Substitutions in an antibody Fv against a Nocardia ferredoxin

Our target is ferredoxin from Nocardia: MEGRRFYVDRKSCMGTGLCFGTYPNSFEPVAPDQARVRRESAALSELEVAIRNCPTGAIREADSSRGK

Our starting Fv, with heavy and light chains each numbered sequentially: VH: EVQLVESGGGLVQPGGSLRLSCAASGFTIRNALIHWVRQAPGKGLEWVGWIWPSNGVTNYADSVKGRFTISADTSKNTAYLQMNSLRAEDTAVYYCARYAEGSPDSPHPILALAYWGQGTLVTVSS VL: DIQMTQSPSSLSASVGDRVTITCRASQDIRKLLAWYQQKPGKAPKLLIYSASRLASGVPSRFSGSGSGTDFTLTISSLQPEDFATYYCQQLFSAPLTFGQGTKVEIK

Predicted complex (target, then binder):
Amino acid sequence: MEGRRFYVDRKSCMGTGLCFGTYPNSFEPVAPDQARVRRESAALSELEVAIRNCPTGAIREADSSRGK
Amino acid sequence: EVQLVESGGGLVQPGGSLRLSCAASGFTIRNALIHWVRQAPGKGLEWVGWIWPSNGVTNYADSVKGRFTISADTSKNTAYLQMNSLRAEDTAVYYCARYAEGSPDSPHPILALAYWGQGTLVTVSS
Amino acid sequence: DIQMTQSPSSLSASVGDRVTITCRASQDIRKLLAWYQQKPGKAPKLLIYSASRLASGVPSRFSGSGSGTDFTLTISSLQPEDFATYYCQQLFSAPLTFGQGTKVEIK
Repeated sequence: MEGRRFYVDRKSCMGTGLCFGTYPNSFEPVAPDQARVRRESAALSELEVAIRNCPTGAIREADSSRGK
Repeated sequence: EVQLVESGGGLVQPGGSLRLSCAASGFTIRNALIHWVRQAPGKGLEWVGWIWPSNGVTNYADSVKGRFTISADTSKNTAYLQMNSLRAEDTAVYYCARYAEGSPDSPHPILALAYWGQGTLVTVSS
Repeated sequence: DIQMTQSPSSLSASVGDRVTITCRASQDIRKLLAWYQQKPGKAPKLLIYSASRLASGVPSRFSGSGSGTDFTLTISSLQPEDFATYYCQQLFSAPLTFGQGTKVEIK
């Protein structure tokens, strides 16, 4: 997982709690309509599944090639 | 084994208050999302709200905002629904519920309320 | 808020019948739709998630279909234990609204 960064797009979060409700080791809410990736405990396999199955596209991987 | 058990329902007068409990076992609520869902007698299901117990973040339906407060005590592995300014239309069976846990090996995570308690009845009547 | 409208509100059927229940969302919810079964005095039981995925332990006579706004729950051959009330729920946007329910009764 080296150099790979994942985040939750605030604009796409709809207050359902699906990501942190389904994958509590990888996600947690910071507001009713916003979540963050729990980098201290997140599993790469959970993040990849969550990206593939996220209904709004809110869970994303940062473009590591950007500007480099 | 995951279990949720509601308690604290009863008869209360309009304008009164009541606190419901949702005791969890087989998992820690510290890292779980706990929902409250209610059902008026002979009627359908209505989502009330959820809490993330470790940091207290909540979300509520408009019908209960300002009157109901969801809280949790992680040391007791229990969530609570504080209901104030109760009205006749708040008469219902109240359930707590949880999403299914995801699996990193599953190609199709379960995106739905998979675990439910048995419910507790609240009756708001003169 | 997203409104979920089920039809019919109730139906009478015999064992062995094919039963179809519909759920319509007031806006596009993609496939974020669950179906639940509820018997009197019991909590709801999850049947279908993501519009068409069968929950663990649910008999294969249950199936779901749909995407966007129109969704269907089908019971291919009704059994005695299937007489219950069925609810859809959208999980696209809070508040996480349910349909009003469909009661399936013995004819």

Every structure and effect on binding here is a computed prediction, not a measurement.

We begin with heavy V57A + heavy N59H + heavy G102S + light L96F. Heavy V57 rests on target P29, A31 and P32, heavy N59 and G102 hydrogen-bond to the backbone at target G15 and T22 respectively, and light L96 touches target T16. According to the prediction, this mutant is worse at holding the target. It has no reliable pose, so we cannot single out a cause.

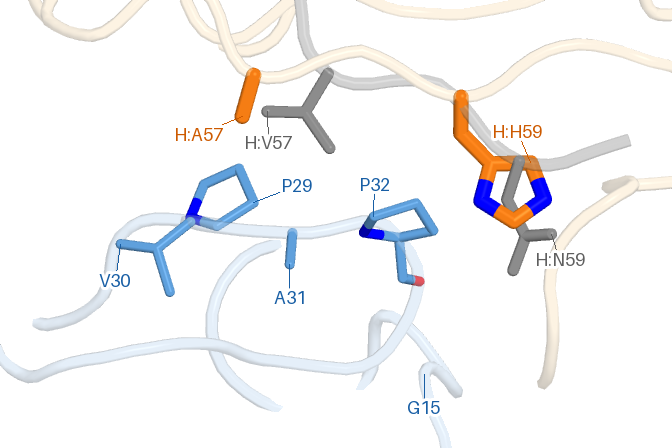
Heavy V57A + heavy N59H near target G15 and P29 to P32, with old side chains gray, new ones orange and target residues blue. Each close-up shows one of several predicted models, with close polar atoms joined by dashes; only those that persist from model to model count as bonds in the text.

Next comes heavy N31M + heavy Y99T + light S93L. Heavy N31 hydrogen-bonds to target R38, heavy Y99 to the backbone of target T16 while covering G17, L18 and G21, and light S93 touches target M14. The mutant is predicted to be affinity-reducing. Its placement is uncertain, but threonine probably cannot span the tyrosine's patch.

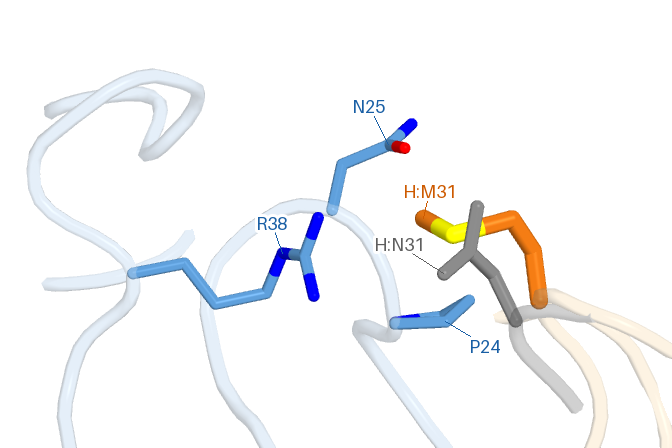
Heavy N31M near target P24, N25 and R38.

Now take heavy W52R + heavy V57P + heavy P109S + light A94S. Besides changing the valine, this replaces heavy W52 on target F20, P24, E28 and P29, heavy P109 on target Y23, V49 and N53, and light A94, backbone-bonded to target M14. The set renders the binder less potent in predicted binding. No dependable pose emerges; arginine may suit that largely nonpolar patch poorly.

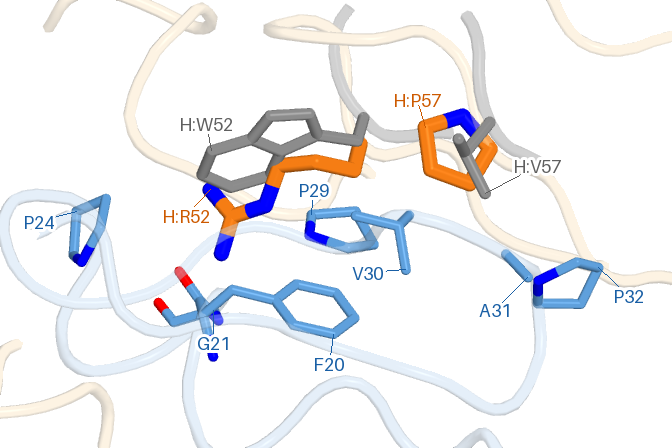
Heavy W52R + heavy V57P, overlaid on the parent's pose, near target F20, P24 and P29 to P32.

Heavy N31R + heavy A32T + heavy W52Y + heavy P104S revisits two positions. Heavy A32 has no steady contact, while heavy P104 lies against target S45 and E46. Compared with the parent sequence, our best design so far, we see a predicted loss of affinity. The pose is unresolved, though an arginine facing target R38 could be repelled.

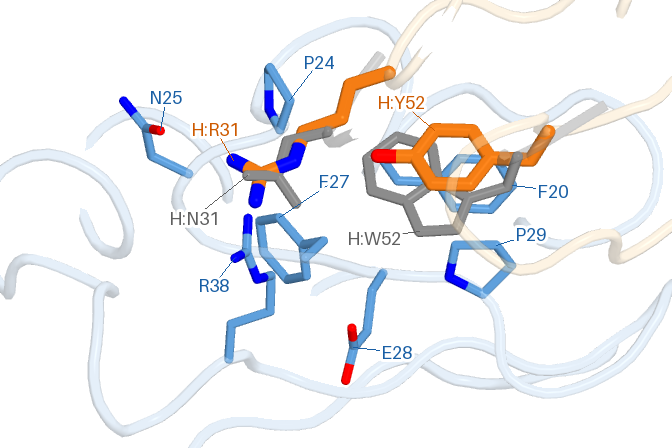
Heavy W52Y + heavy N31R near target F20, P24, P29 and R38.

Consider heavy L111F alone, where the leucine touches only target L18. With this substitution, the predicted hold tightens greatly. The phenylalanine reaches target L18, T22 and P55, and heavy E101 now meets target P24. The broader ring probably fills space the leucine leaves open. This becomes the parent sequence.

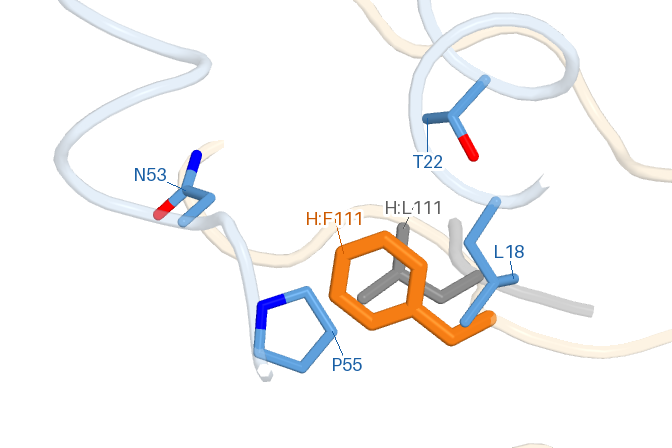
Heavy L111F near target L18, T22, N53 and P55.

Light F92I changes a ring that only grazes target M14, T16 and T56. The prediction leaves the binder about as good at holding the target. Isoleucine still brushes target M14 and T16, suggesting the ring adds little. We keep the parent.

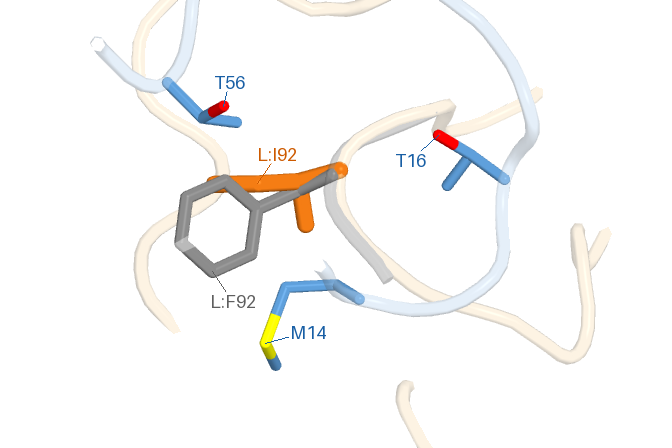
Light F92I near target M14, T16 and T56.

Now heavy E101L + heavy F111L + light L91S, whose old residues touch target P24, the patch around P55, and L18, respectively. We class this mutant as strongly affinity-reducing in prediction. Heavy L101 keeps target P24, but heavy L111 loses target P55, and light S91 only skims target T16 and L18. Thinner nonpolar packing around target L18 is a plausible cause.

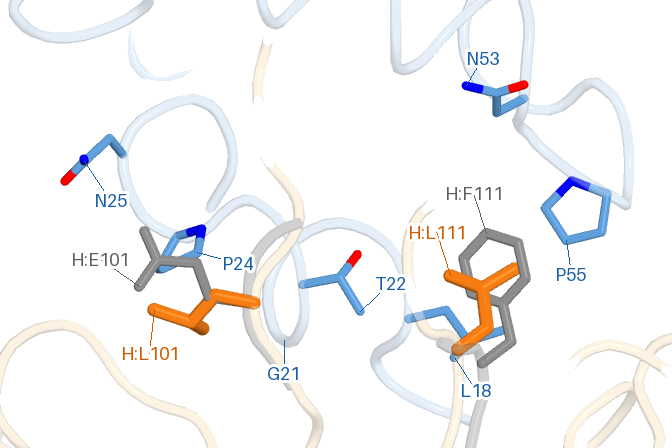
Heavy F111L + heavy E101L near target L18, T22, P24 and P55.

In heavy V57Y + heavy F111M + light L32W, the old valine covers target P29 to P32, and the other two residues share target P55. These substitutions render the binder far less potent in predicted binding. Without a trustworthy pose, crowding by the two new rings is only a guess.

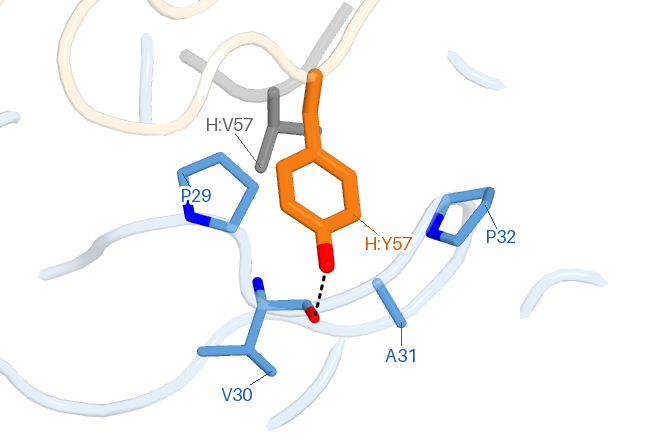
Heavy V57Y near target P29, V30, A31 and P32.

Heavy F111L + light K31R + light A55Q changes the phenylalanine and two residues with no steady target contact. Against the parent sequence, the predicted loss of affinity is large. The binder cannot be placed reliably. Losing the ring is the natural suspect, since it helped on its own.

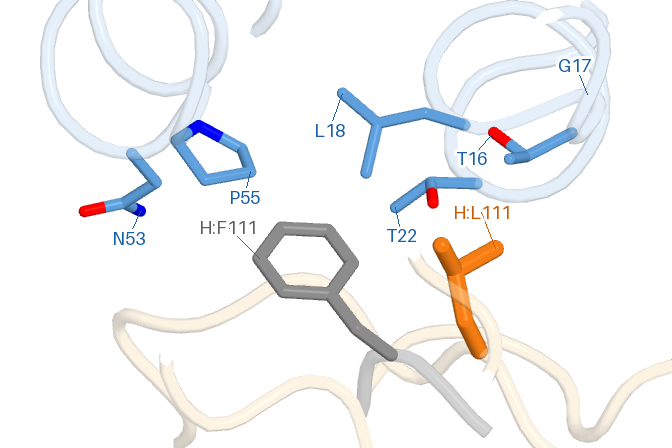
Heavy F111L near target L18, T22 and P55.

Next is heavy W50R + heavy T58D + heavy F111L + light L96I. Heavy W50 hydrogen-bonds to the backbone of target G15 and covers F20 and P32, heavy T58 grazes target P32, and light L96 meets target T16. The predicted hold loosens sharply. No clear pose remains, perhaps because two aromatic contacts go at once.

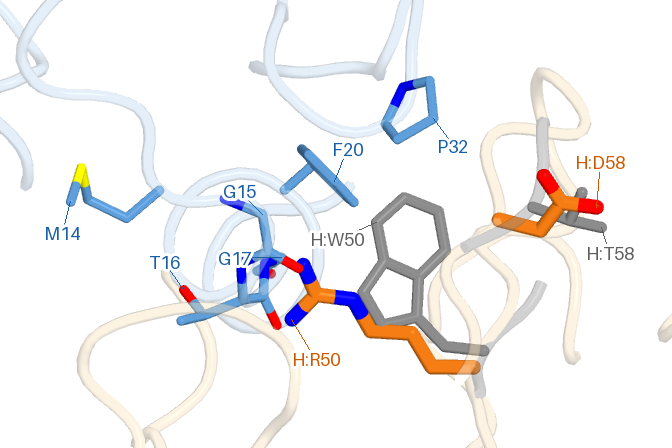
Heavy W50R + heavy T58D, overlaid on the parent's pose, near target G15, F20 and P32.

Take heavy E101N + heavy P109Q + light R30Q + light F92M. The heavy residues touch target P24 and N53, light R30 hydrogen-bonds to the backbone of target P55, and light F92 is marginal. By prediction, the binder becomes far worse at holding the target. With its position uncertain, the contacts offer no explanation.

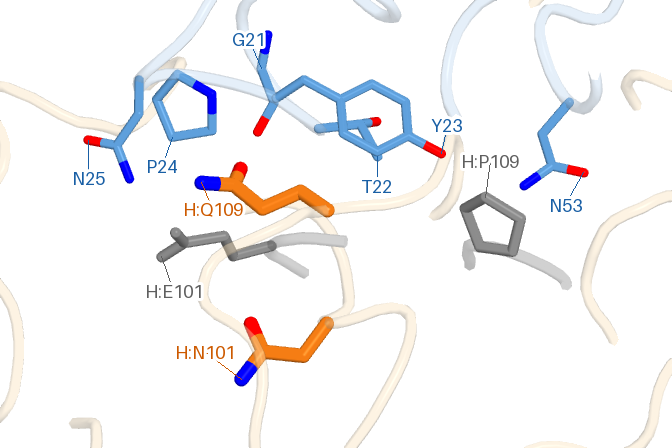
Heavy P109Q + heavy E101N, overlaid on the parent's pose, near target Y23, P24 and N53.

Heavy N31R + heavy W52Y + heavy N55D + light A94S combines three substitutions we have met with a change to heavy N55, which hydrogen-bonds to the backbone of target P29. The predicted verdict is strongly affinity-reducing. The pose is unreliable, but aspartate lacks the amide that can donate to a backbone carbonyl, which may contribute.

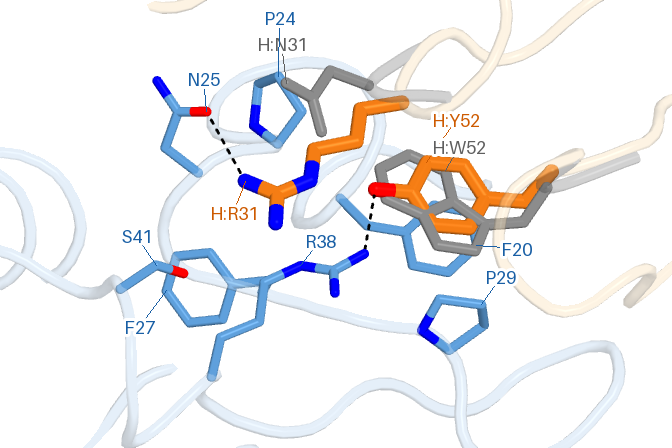
Heavy W52Y + heavy N31R near target F20, P24, P29 and R38.

Now heavy N31W + light K31Y + light L32A. The asparagine hydrogen-bonds to target R38, the lysine has no steady partner, and the leucine touches target P55. Together the substitutions render the binder more potent in predicted binding. Heavy W31 lies against target R38, and light Y31 and A32 both meet target P55. Heavy P109 picks up target V49, while heavy V57 loses target V30. Aromatic faces suit arginine and proline, which may explain the gain, though no substitution is isolated. All three enter the parent sequence.

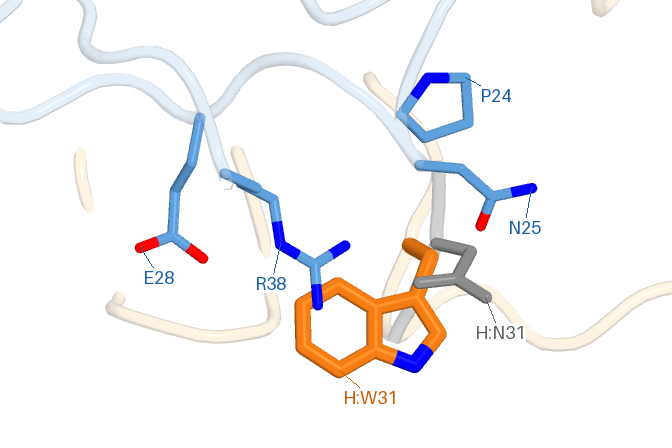
Heavy N31W near target P24, N25, E28 and R38.

Consider heavy N55K + heavy N59E + light L91I + light S93L. The asparagines hydrogen-bond to the backbone at target P29 and G15, and the light residues touch target L18 and M14. Relative to the new parent, predicted affinity falls steeply. We get no convincing pose; charged replacements may fail to preserve those hydrogen bonds.

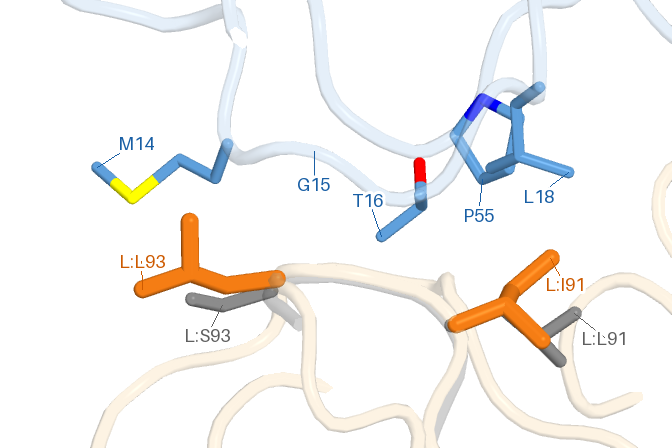
Light L91I + light S93L, overlaid on the parent's pose, near target M14, T16 and L18.

Heavy P109A trims a proline that touches target Y23, V49 and N53. The predicted hold is essentially unchanged. Alanine keeps only target Y23, while heavy Y99 gains target T22, so the proline's extra contacts seem dispensable. The parent stays.

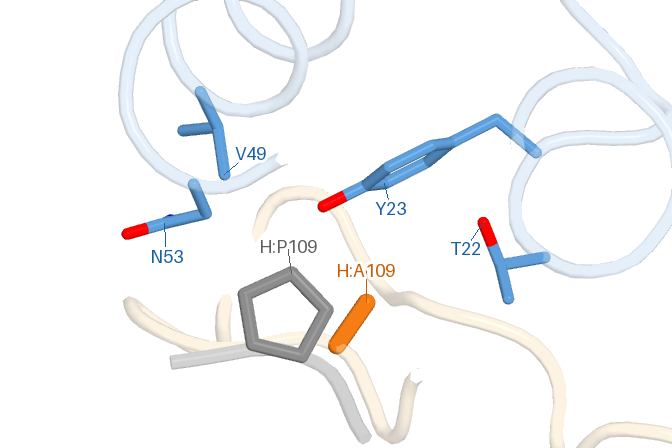
Heavy P109A near target T22, Y23, V49 and N53.

Next, heavy H108D + heavy F111L + light Y31L. The histidine grazes target N53, the phenylalanine now spans target L18, T22, Y23 and N53 to P55, and the tyrosine touches target P55. The prediction makes this binder about equal at holding the target. Yet heavy L111 keeps only target L18 and N53, and the other two lose steady contact. The contacts do not explain this tolerance, but the ring is apparently not essential in every background. We keep the parent.

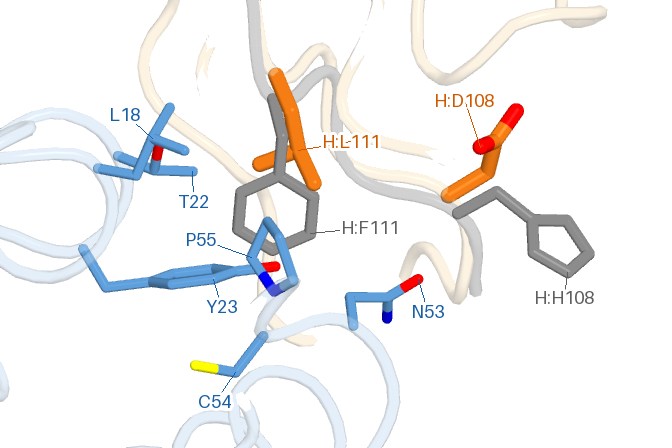
Heavy F111L + heavy H108D near target L18, T22, Y23, N53 and P55.

Heavy W31R + heavy V57L + heavy P109S + light Y31R replaces the rings on target R38 and P55, the valine beside target P32 and the proline on target Y23. This mutant is predicted to be affinity-reducing. Heavy S109 hydrogen-bonds to target Y23, light R31 bonds backbone to backbone with target P55, and heavy L57 adds target V30. But heavy R31 puts a positive charge beside target R38, heavy W50 and N59 lose target P32, and light R30 loses its hydrogen bond. Repulsion and lost contacts probably outweigh the gains.

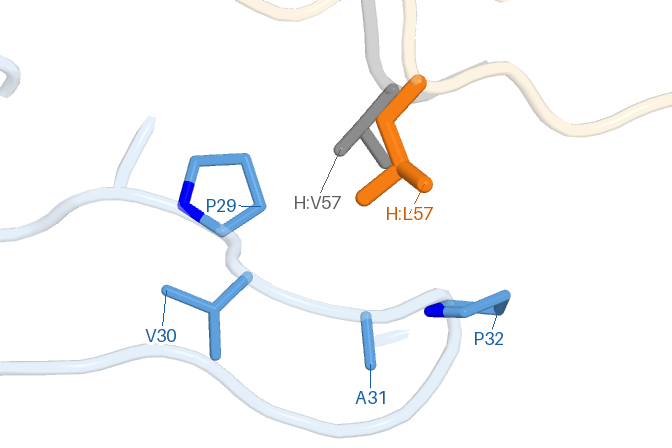
Heavy V57L near target P29, V30, A31 and P32.

Now heavy E101Q + heavy P109A + light A55Q + light F92L. Heavy E101 touches target P24, heavy P109 target Y23, V49 and N53, and light F92 target T56; light A55 has no steady partner. The set renders the binder more potent in predicted binding. Heavy Q101, heavy A109 and light L92 keep target P24, Y23 and T56, respectively, and light Q55 stays clear. Heavy W50 gains target T16, and heavy P104 gains target A43 and a backbone hydrogen bond to S45, while heavy P107 loses one to target N53. The heavy loop may settle better, but no one substitution earns the credit. We carry all four forward.

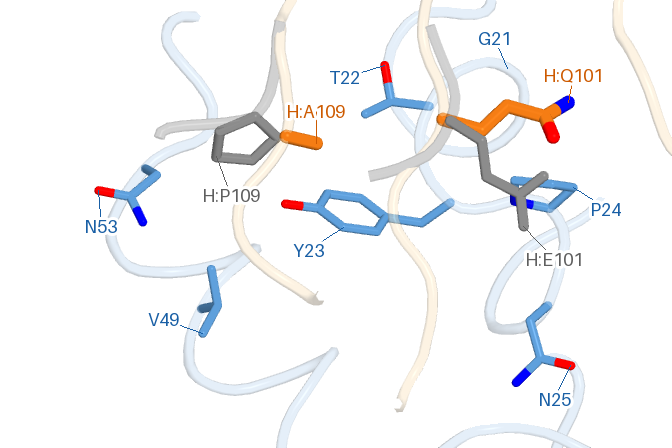
Heavy P109A + heavy E101Q near target Y23, P24, V49 and N53.

That is our best design overall, predicted to bind far better than the start, with moderate confidence in its interface: VH: EVQLVESGGGLVQPGGSLRLSCAASGFTIRWALIHWVRQAPGKGLEWVGWIWPSNGVTNYADSVKGRFTISADTSKNTAYLQMNSLRAEDTAVYYCARYAQGSPDSPHAIFALAYWGQGTLVTVSS VL: DIQMTQSPSSLSASVGDRVTITCRASQDIRYALAWYQQKPGKAPKLLIYSASRLQSGVPSRFSGSGSGTDFTLTISSLQPEDFATYYCQQLLSAPLTFGQGTKVEIK

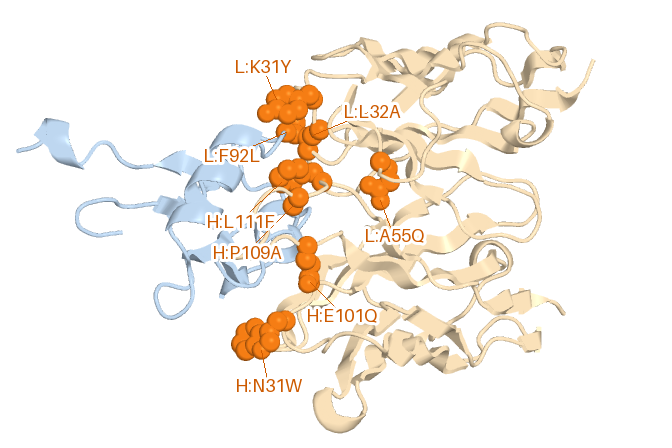
The whole final complex, target pale blue and binder pale orange, with side chains that differ from the start as orange spheres.

So what does this target want? The predictions favor broad aromatic packing. The clearest case is phenylalanine at heavy 111, reaching from target L18 to P55, although leucine is tolerated in one later combination. They also favor, as a group, tryptophan at heavy 31 against target R38, with tyrosine and alanine at light 31 and 32 against target P55.

The best design retains heavy W50 and W52 around target F20, heavy V57 on target P29 to P32, and heavy Y99 and light L91 on target L18. It also keeps the amides of heavy N55 and N59 bonded to the target's backbone. Every mutant changing these fares worse in prediction, though always with other substitutions present. Heavy 109 accepts alanine, and light 92 a smaller hydrophobic side chain. The predictions argue against a positive charge facing target R38, and against trading core rings or backbone-binding amides for charged or much smaller residues.